# Reshaping a nanobody against a HigA2-like protein

The surface this nanobody covers is a patch of helices and connecting loops, where leucines and exposed backbone lie among charged side chains. It belongs to a HigA2-like helix-turn-helix domain-containing protein from Halomonas tianxiuensis, and the sequence shown may be just one domain of it.

Target: MENHEYGTTHFQRGTSRPPRSCPDLDVRDLEKRTRLMRIVTRLIAVSDLGCREIARRAGLPAQKISDLLAGRLEHLSLDELRLVYHTIDPEGALNY

Starting nanobody: EVQLVESGGGLVQAGGSLRLSCVASGINISDYPLAWYRQPPGNERDWVATIHFGFTVYADSVKGRFTVSRDNAKNTLYLQMNSLEPEDTATYYCWDDQLDIWGQGTLVTVSS

Predicted starting complex, target first:
């Protein structure tokens, strides 16, 4: 029964457990968040809405929208991205 | 005219559970992004969770421990808090930034 000897990323930060996703990264979640962030960023760009107004309508802290617009994917979950998408385009054709 | 009234707070030991309620009047909660915020003693209010469009989203510090839900028939928002830690001690508010309203809050104290 071999262990996880797949060239796991070596962590030198010391205190936290290695992320369970490092050797078995959830590629499906990453791919979905990446695609949705691109879609949402484009919708924001054409919406004429500011970051604070989008945050207000979504019920999220403004920092979340700022992170989204800065491309900081690691700060946005898939459900947060879905919430922003539905906030901007509540009748959208995409079923995310 | 529009009111949000929080309840369910109290003293609980670390590792315990508590369910908070926020009863709304004057609005239909399903039409608004309602959120839970908390204010630890001597600190600023922090976002905890939001429910809107059937999506639920959480601050990292509470993911996996807290669950937000609502009962549209009772026009009530809930926050189920499990595995409570002393750092969860705060006054909890439900809040809607679009209407800029929140109630008096409900105090949760988690003892060691």
């Amino acid at each position: 029964m071999e262990n996880h000897e797949y060239g796991t990323t070596h962590f030198q930060r010391g205190t936290s457990r290695p992320p369970r996703s490092c050797p078995d990264l959830d590629v499906r979640d990453l791919e979905k968040r990446t695609r949705l962030m691109r879609i949402v960023t484009r919708l924001i760009a054409v919406s004429d809405l500011g970051c604070r107004e989008i945050a207000r309508r979504a019920g999220l802290p403004a920092q979340k929208i700022s992170d989204l617009l800065a491309g900081r994917l690691e700060h946005l979950s898939l459900d947060e991205l879905r919430l922003v998408y539905h906030t901007i385009d509540p009748e959208g054709a995409l079923n995310y | 005219e529009v009111q949000l009234v929080e309840s369910g707070g109290g003293l609980v030991q670390a590792g315990g559970s508590l369910r908070l309620s926020c009863v709304a009047s004057g609005i239909n909660i399903s039409d608004y992004p309602l959120a839970w915020y908390r204010q630890p003693p001597g600190n600023e209010r922090d976002w905890v969770a939001t429910i809107h469009f059937g999506f639920t989203v959480y601050a990292d510090s509470v993911k996996g421990r807290f669950t937000v839900s609502r009962d549209n028939a009772k026009n009530t928002l809930y926050l189920q808090m499990n595995s409570l830690e002393p750092e969860d001690t705060a006054t909890y508010y439900c809040w809607d930034d679009q209407l800029d309203i929140w109630g008096q809050g409900t105090l949760v104290t988690v003892s060691s």

All structures and outcomes here come from computation, not measurement. Residues are numbered sequentially along each chain, without an antibody numbering scheme. Each round swaps residues in the working design, the best nanobody so far, and is judged against it.

## Round 1: F55S

Problem: What happens when Phe55, in the binder's CDR2 loop, becomes a small, polar serine?

Solution: Predicted affinity decreases sharply, and the starting design stays. Phe55 rests against target Arg82, Leu83 and His86, whereas the serine variant cannot be placed reliably. Serine probably offers too little nonpolar surface to cover this patch.

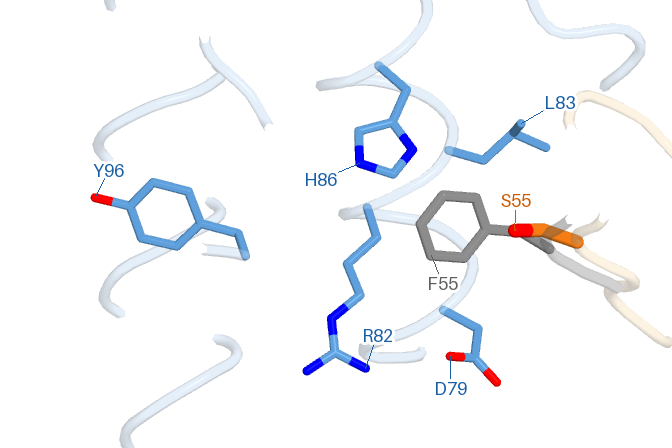
F55S beside target Asp79, Arg82, Leu83 and His86, with the old side chain gray, the new one orange and target residues blue. These views use one predicted model apiece and draw its polar contacts as dashes; a bond that most other predictions lack is treated as absent in the text.

## Round 2: V57A

Problem: How does the binder fare with CDR2's Val57 trimmed to alanine?

Solution: It comes out ahead in the prediction and becomes the working design. Valine touches target Asp79 and Glu80; alanine keeps only Glu80. However, binder Thr56 now hydrogen-bonds to Asp79 through both side chain and backbone, and the backbone of binder Tyr58 bonds to Glu80. The smaller residue may let the loop approach these acids more closely.

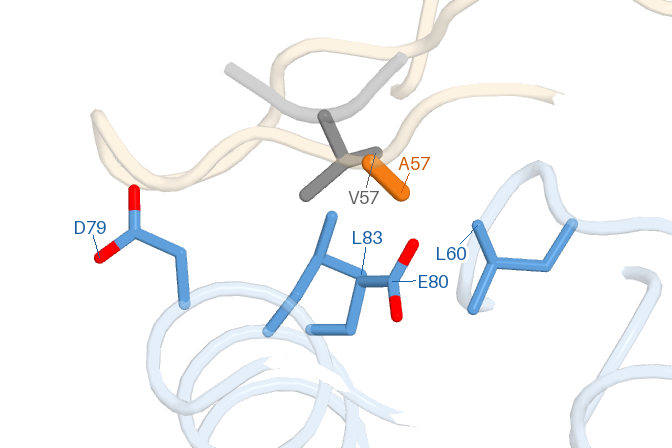
V57A near target Asp79, Glu80 and Leu83.

## Round 3: A57Y

Problem: What does a tyrosine do at that same binder position?

Solution: The modelled interaction gets much weaker, so alanine stays. Ala57 sits against target Glu80, but Tyr57 yields no dependable bound arrangement. With alanine ahead of valine and tyrosine far behind, space here appears tight.

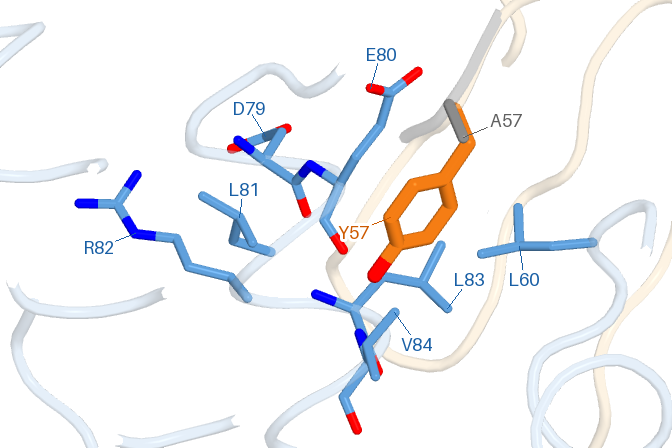
A57Y laid onto the earlier design's pose, near target Asp79, Glu80 and Leu83.

## Round 4: T56N

Problem: What follows from exchanging CDR2's Thr56 for asparagine, another polar residue?

Solution: The calculation strongly disfavors the swap, and it is dropped. Threonine hydrogen-bonds to target Asp79, while the asparagine variant's placement is uncertain. An amide can also donate hydrogen bonds, but its reach and geometry may not suit this spot.

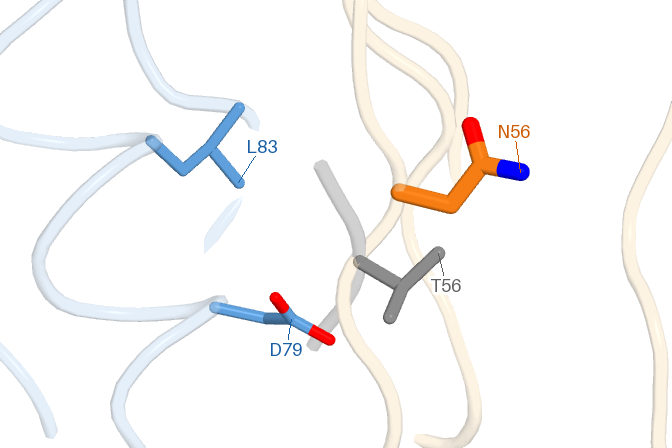
T56N beside target Asp79 and Leu83.

## Round 5: F53H

Problem: How does histidine compare with phenylalanine at binder position 53, in CDR2?

Solution: The variant is predicted to bind far more weakly, so Phe53 remains. Its ring lies against target His86 and Thr87, and no trustworthy complex emerges with histidine. A smaller, more polar ring seems a poor cover for this part of the helix.

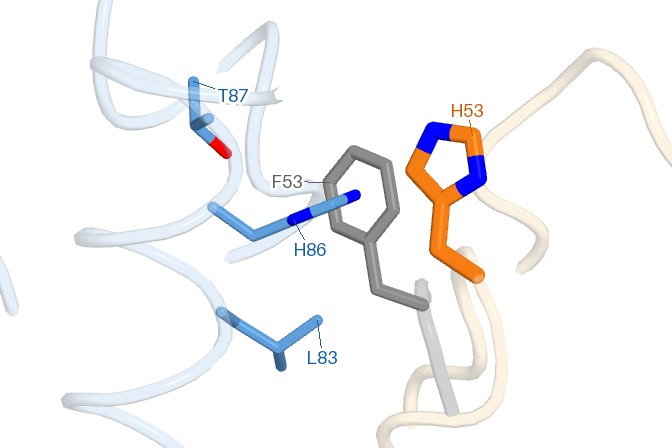
F53H near target Leu83, His86 and Thr87.

## Round 6: T56I

Problem: What if the binder's Thr56 becomes isoleucine, which is similarly branched but nonpolar?

Solution: This design falls far behind in the prediction and is set aside. Its position on the target is unresolved. Isoleucine lacks the hydroxyl that bonds to target Asp79, though the asparagine result suggests that size or shape matters too.

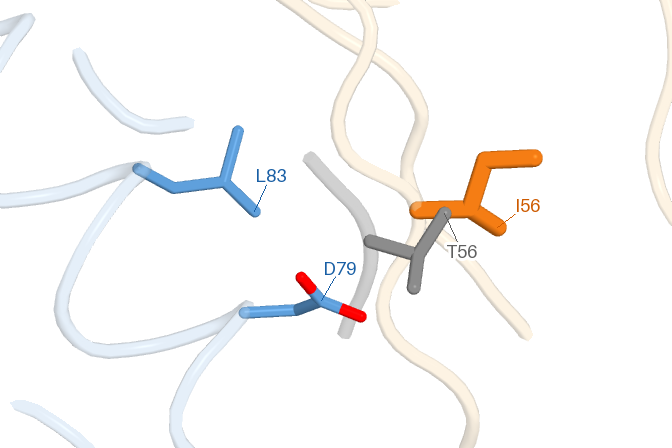
T56I beside target Asp79 and Leu83.

## Round 7: T56Y

Problem: How does tyrosine, with a hydroxyl on a large ring, do in place of the binder's Thr56?

Solution: Predicted affinity decreases steeply, and threonine is kept. Again, no convincing pose appears. Tyrosine carries its hydroxyl much farther from the backbone, so it probably cannot reproduce threonine's close bond to target Asp79.

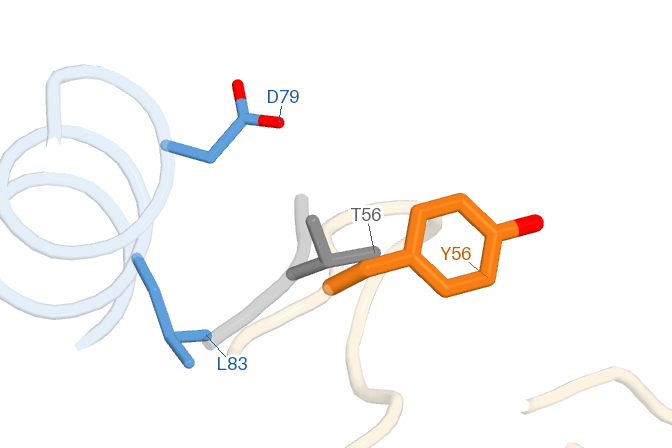
T56Y beside target Asp79 and Leu83.

## Round 8: F55I

Problem: What is the effect of replacing CDR2's Phe55 with isoleucine?

Solution: The modelled interaction gets stronger, and Ile55 joins the working design. Like the ring before it, isoleucine contacts target Asp79, Arg82, Leu83 and His86, so nonpolar bulk seems to suffice without aromaticity.

Elsewhere, binder Asp97 gains a salt bridge to target Arg56, while binder Pro33, Trp47 and His52 lose their packing against target Ala58, Lys64 and Leu83, respectively. The gain may reflect this wider resettling.

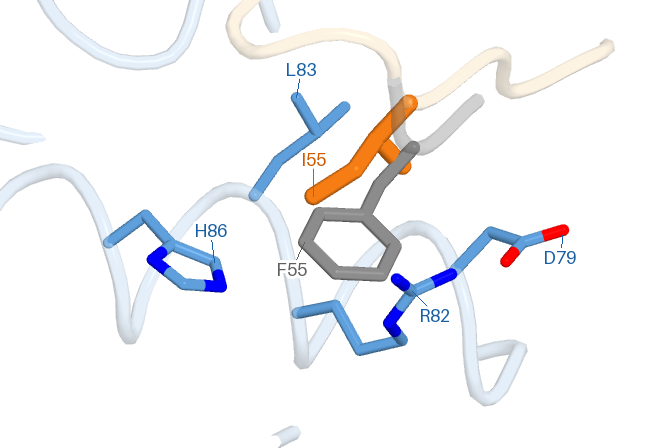
F55I among target Asp79, Arg82, Leu83 and His86.

## Round 9: D97S

Problem: What happens when Asp97, in the binder's CDR3, gives way to uncharged serine?

Solution: The swap is favored by the calculation and carried forward. The salt bridge to target Arg56 disappears, but serine still nestles against that residue and hydrogen-bonds to its backbone. Binder Trp47 also gains contact with target Glu80, and binder Thr50 with target Leu83. An exposed salt bridge competes with water, and may be worth less than this closer fit.

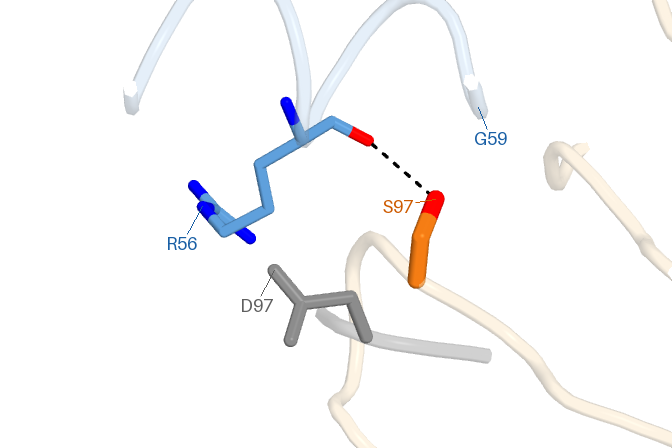
D97S near target Arg56 and Gly59.

## Round 10: T56Y/S97N

Problem: How does the binder respond to tyrosine at CDR2 position 56 together with asparagine at CDR3 position 97?

Solution: The pair comes out behind in the prediction, and neither swap is kept. By now Thr56 only grazes target Asp79, as does Tyr56. Asn97 preserves serine's packing and hydrogen bond at target Arg56. These contacts do not explain the decline, and the effects of the swaps cannot be separated.

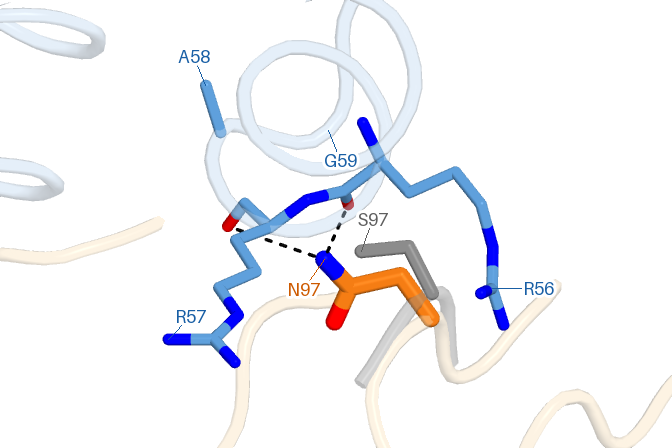
S97N, with the old binder laid onto the new pose, near target Arg56 through Gly59.

## Round 11: H52Y

Problem: What comes of enlarging CDR2's His52 to tyrosine?

Solution: Much weaker binding is predicted, so histidine stays. His52 only brushes target Arg57 and Leu83, whereas tyrosine presses against Leu83 and His86. Binder Pro33 and Trp95 gain contacts around target Arg56 to Gly59, but binder Phe53 loses target Thr87 and binder Ser97 loses its hold on Arg56. The larger ring may push the binder out of a better seating.

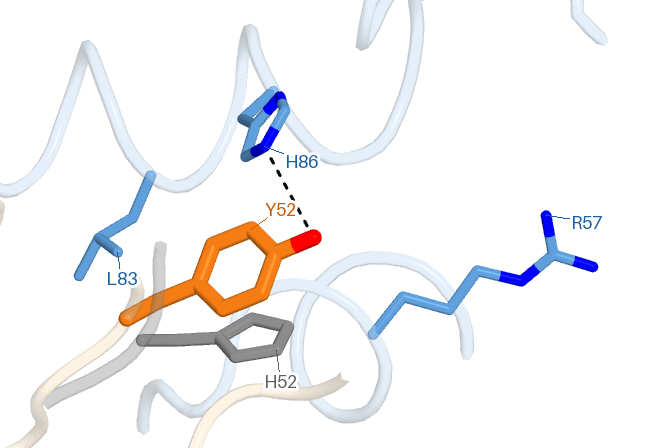
H52Y near target Arg57, Leu83 and His86.

## Round 12: F53R

Problem: How does a long, positively charged arginine perform in place of the binder's Phe53?

Solution: It is heavily disfavored by the calculation and discarded. Phenylalanine covers target His86 and Thr87, but arginine finds no lasting partner. Binder Pro33 and Trp95 pick up contacts, while binder Ser97 and Gln98 lose their hydrogen bonds to target Arg56. Removing the ring apparently unsettles even CDR3.

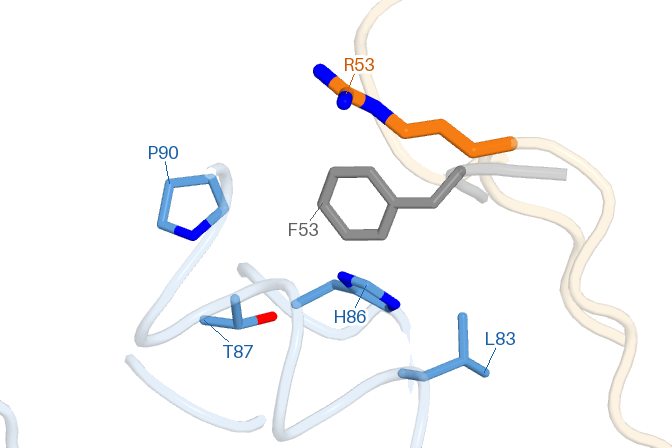
F53R near target Leu83, His86 and Thr87.

## Round 13: F53K/Q98R

Problem: What do lysine at CDR2 position 53 and arginine at CDR3 position 98 do together?

Solution: Predicted affinity decreases greatly, leaving the working design unchanged. Lys53 makes no stable contact where phenylalanine met target His86 and Thr87. Arg98 keeps glutamine's backbone hydrogen bond to target Arg56, and binder Trp95 gains packing on that residue as binder Ser97 loses it. The missing ring is a plausible cause, given round 12, but Q98R is not tested alone.

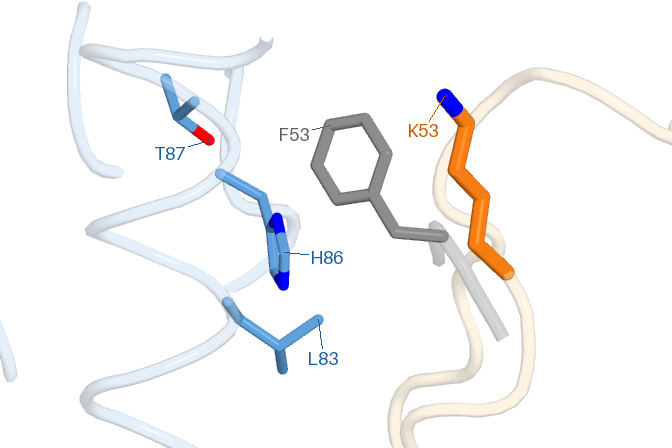
F53K near target Leu83, His86 and Thr87.

## Round 14: T50L/F53S

Problem: What results when the binder's Thr50 becomes leucine and Phe53 becomes serine, both in CDR2?

Solution: The modelled interaction gets far weaker, and both swaps are dropped. The variant has no reliable placement. Thr50 hydrogen-bonds to the backbone of target Gly59 and touches Gly59 and Leu83; leucine's side chain cannot make that bond. Serine, meanwhile, removes the ring from target His86 and Thr87. Either change could be responsible.

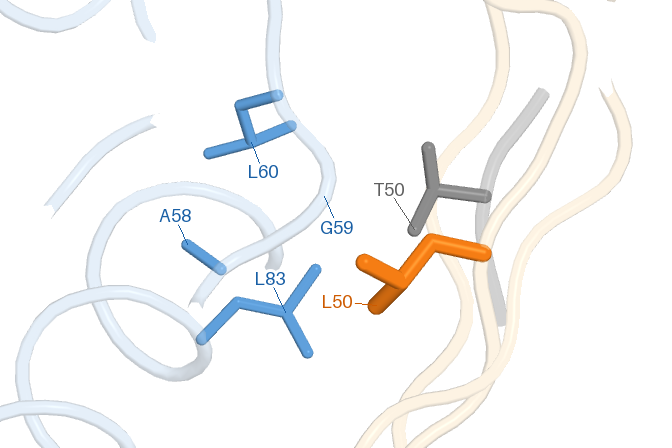
T50L near target Ala58, Gly59, Leu60 and Leu83.

## Round 15: Y58F/S97T

Problem: How does the binder do with CDR2's Tyr58 changed to phenylalanine and CDR3's Ser97 to threonine?

Solution: It is predicted to bind more tightly and becomes the working design. Either ring at position 58 merely skims target Glu80. Thr97 retains the hydrogen bond to the backbone of target Arg56, while its packing shifts from Arg56 to Gly59. The added methyl may suit the space beside glycine, but neither swap can be credited individually.

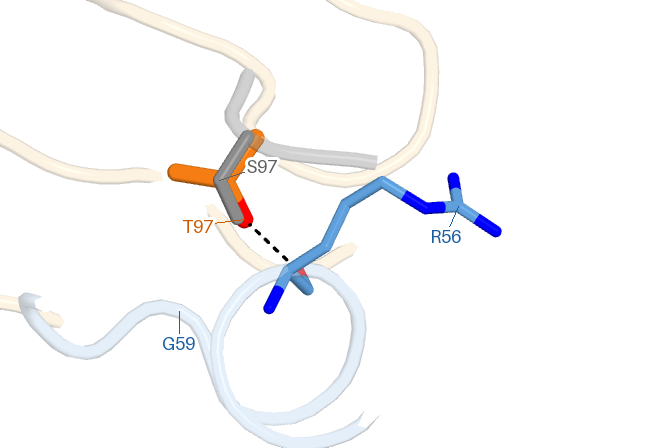
S97T near target Arg56 and Gly59.

## Round 16: A35N

Problem: What changes when Ala35, in the binder's CDR1, becomes asparagine?

Solution: Predicted affinity is about the same, and alanine is retained. Ala35 scarcely reaches target Gly59, whereas asparagine hydrogen-bonds to its backbone. Binder Thr97 gains packing on target Arg56, but binder Trp47 loses target Glu80. The new bond may only repay the cost of taking an amide out of water.

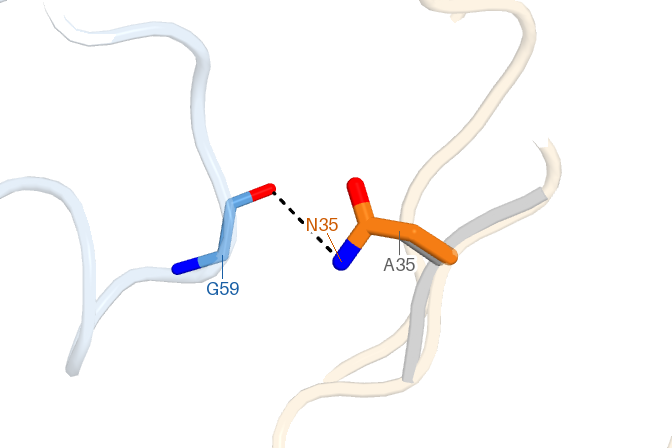
A35N beside target Gly59.

## Round 17: F53Y

Problem: What does adding a hydroxyl to the binder's Phe53, making it tyrosine, do?

Solution: The designs come out roughly level in the prediction, so Phe53 stays. Tyrosine keeps the contacts with target His86 and Thr87 and adds a hydrogen bond to Thr87. The six-membered ring seems to be what matters, with the extra bond bringing no clear benefit.

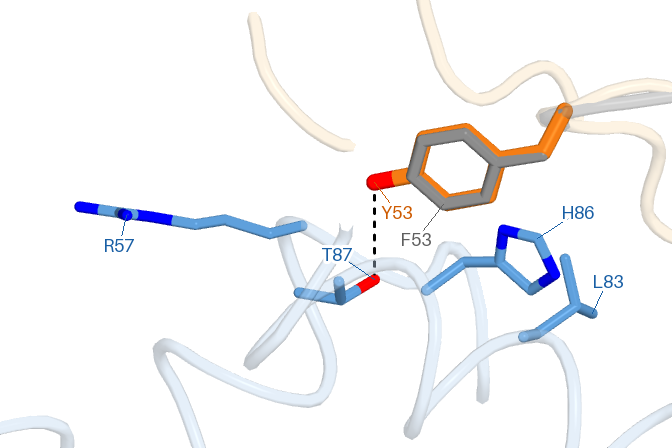
F53Y near target Leu83, His86 and Thr87.

## Round 18: P33I

Problem: How does isoleucine fare in place of CDR1's Pro33?

Solution: The variant lands far behind in the prediction, and proline remains. Pro33 lightly touches target Arg56 through Gly59; isoleucine is similarly marginal, near Arg57, Ala58 and Thr87. Binder Trp47 gains a bond to the backbone of target Gly59 and binder Trp95 meets target Arg56, but binder Phe53 loses target His86 and Thr87. Proline's compact, rigid shape may help that ring stay seated.

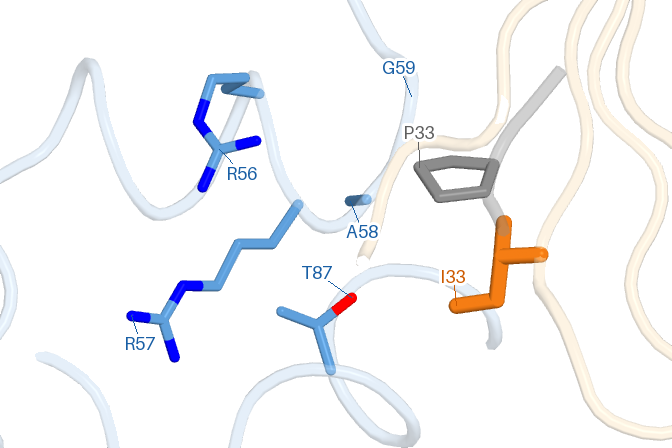
P33I near target Arg56 through Gly59 and Thr87.

## Round 19: I55H

Problem: What happens with histidine replacing CDR2's Ile55?

Solution: The calculation disfavors it by a wide margin, and isoleucine is kept. Histidine still contacts target Arg82, Leu83 and His86, even hydrogen-bonding to His86, but loses Asp79. Binder Ala57 regains target Glu80. Taken with the serine result, this suggests that the patch prefers nonpolar cover to a polar partner.

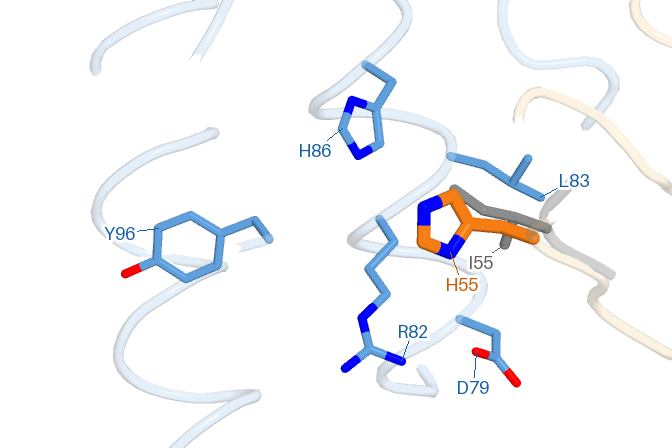
I55H among target Asp79, Arg82, Leu83 and His86.

## The resulting design

The best design overall is that of round 15, carrying F55I/V57A/Y58F/D97T relative to the start. It is predicted to bind far more tightly than the starting nanobody, and its interface is modelled with confidence.

Final nanobody: EVQLVESGGGLVQAGGSLRLSCVASGINISDYPLAWYRQPPGNERDWVATIHFGITAFADSVKGRFTVSRDNAKNTLYLQMNSLEPEDTATYYCWDTQLDIWGQGTLVTVSS

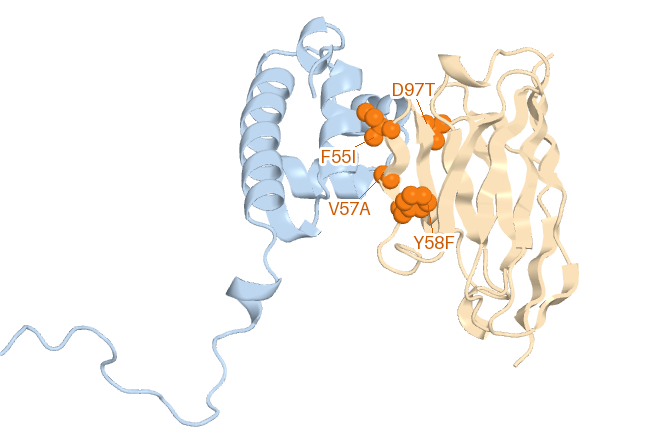
The whole final complex, with the target pale blue, the binder pale orange and side chains that differ from the start shown as orange spheres.

## What this target wants

On the target helix running from Asp79 to Thr87, the predictions favor nonpolar cover from CDR2. Binder position 55 does best with isoleucine against Asp79, Arg82, Leu83 and His86, while position 53 needs phenylalanine or tyrosine against His86 and Thr87. Nearby, the calculations prefer a small alanine at binder position 57 and threonine at 56.

Around target Arg56 to Gly59, they favor small, neutral hydrogen-bonding side chains that reach the backbone. Binder Thr50 bonds to Gly59, and serine or threonine at binder position 97 bonds to Arg56, as does the backbone of binder Gln98. Framework Trp47 completes the interface against target Leu60, Pro61 and Glu80, though it is never varied.

The predictions argue against histidine or positive charge at binder position 53, polar residues at 55, bulk at 52 or 57, and isoleucine in place of Pro33. Added hydrogen bonds and salt bridges do not reliably raise predicted affinity here, and a new contact is best judged by what it displaces elsewhere.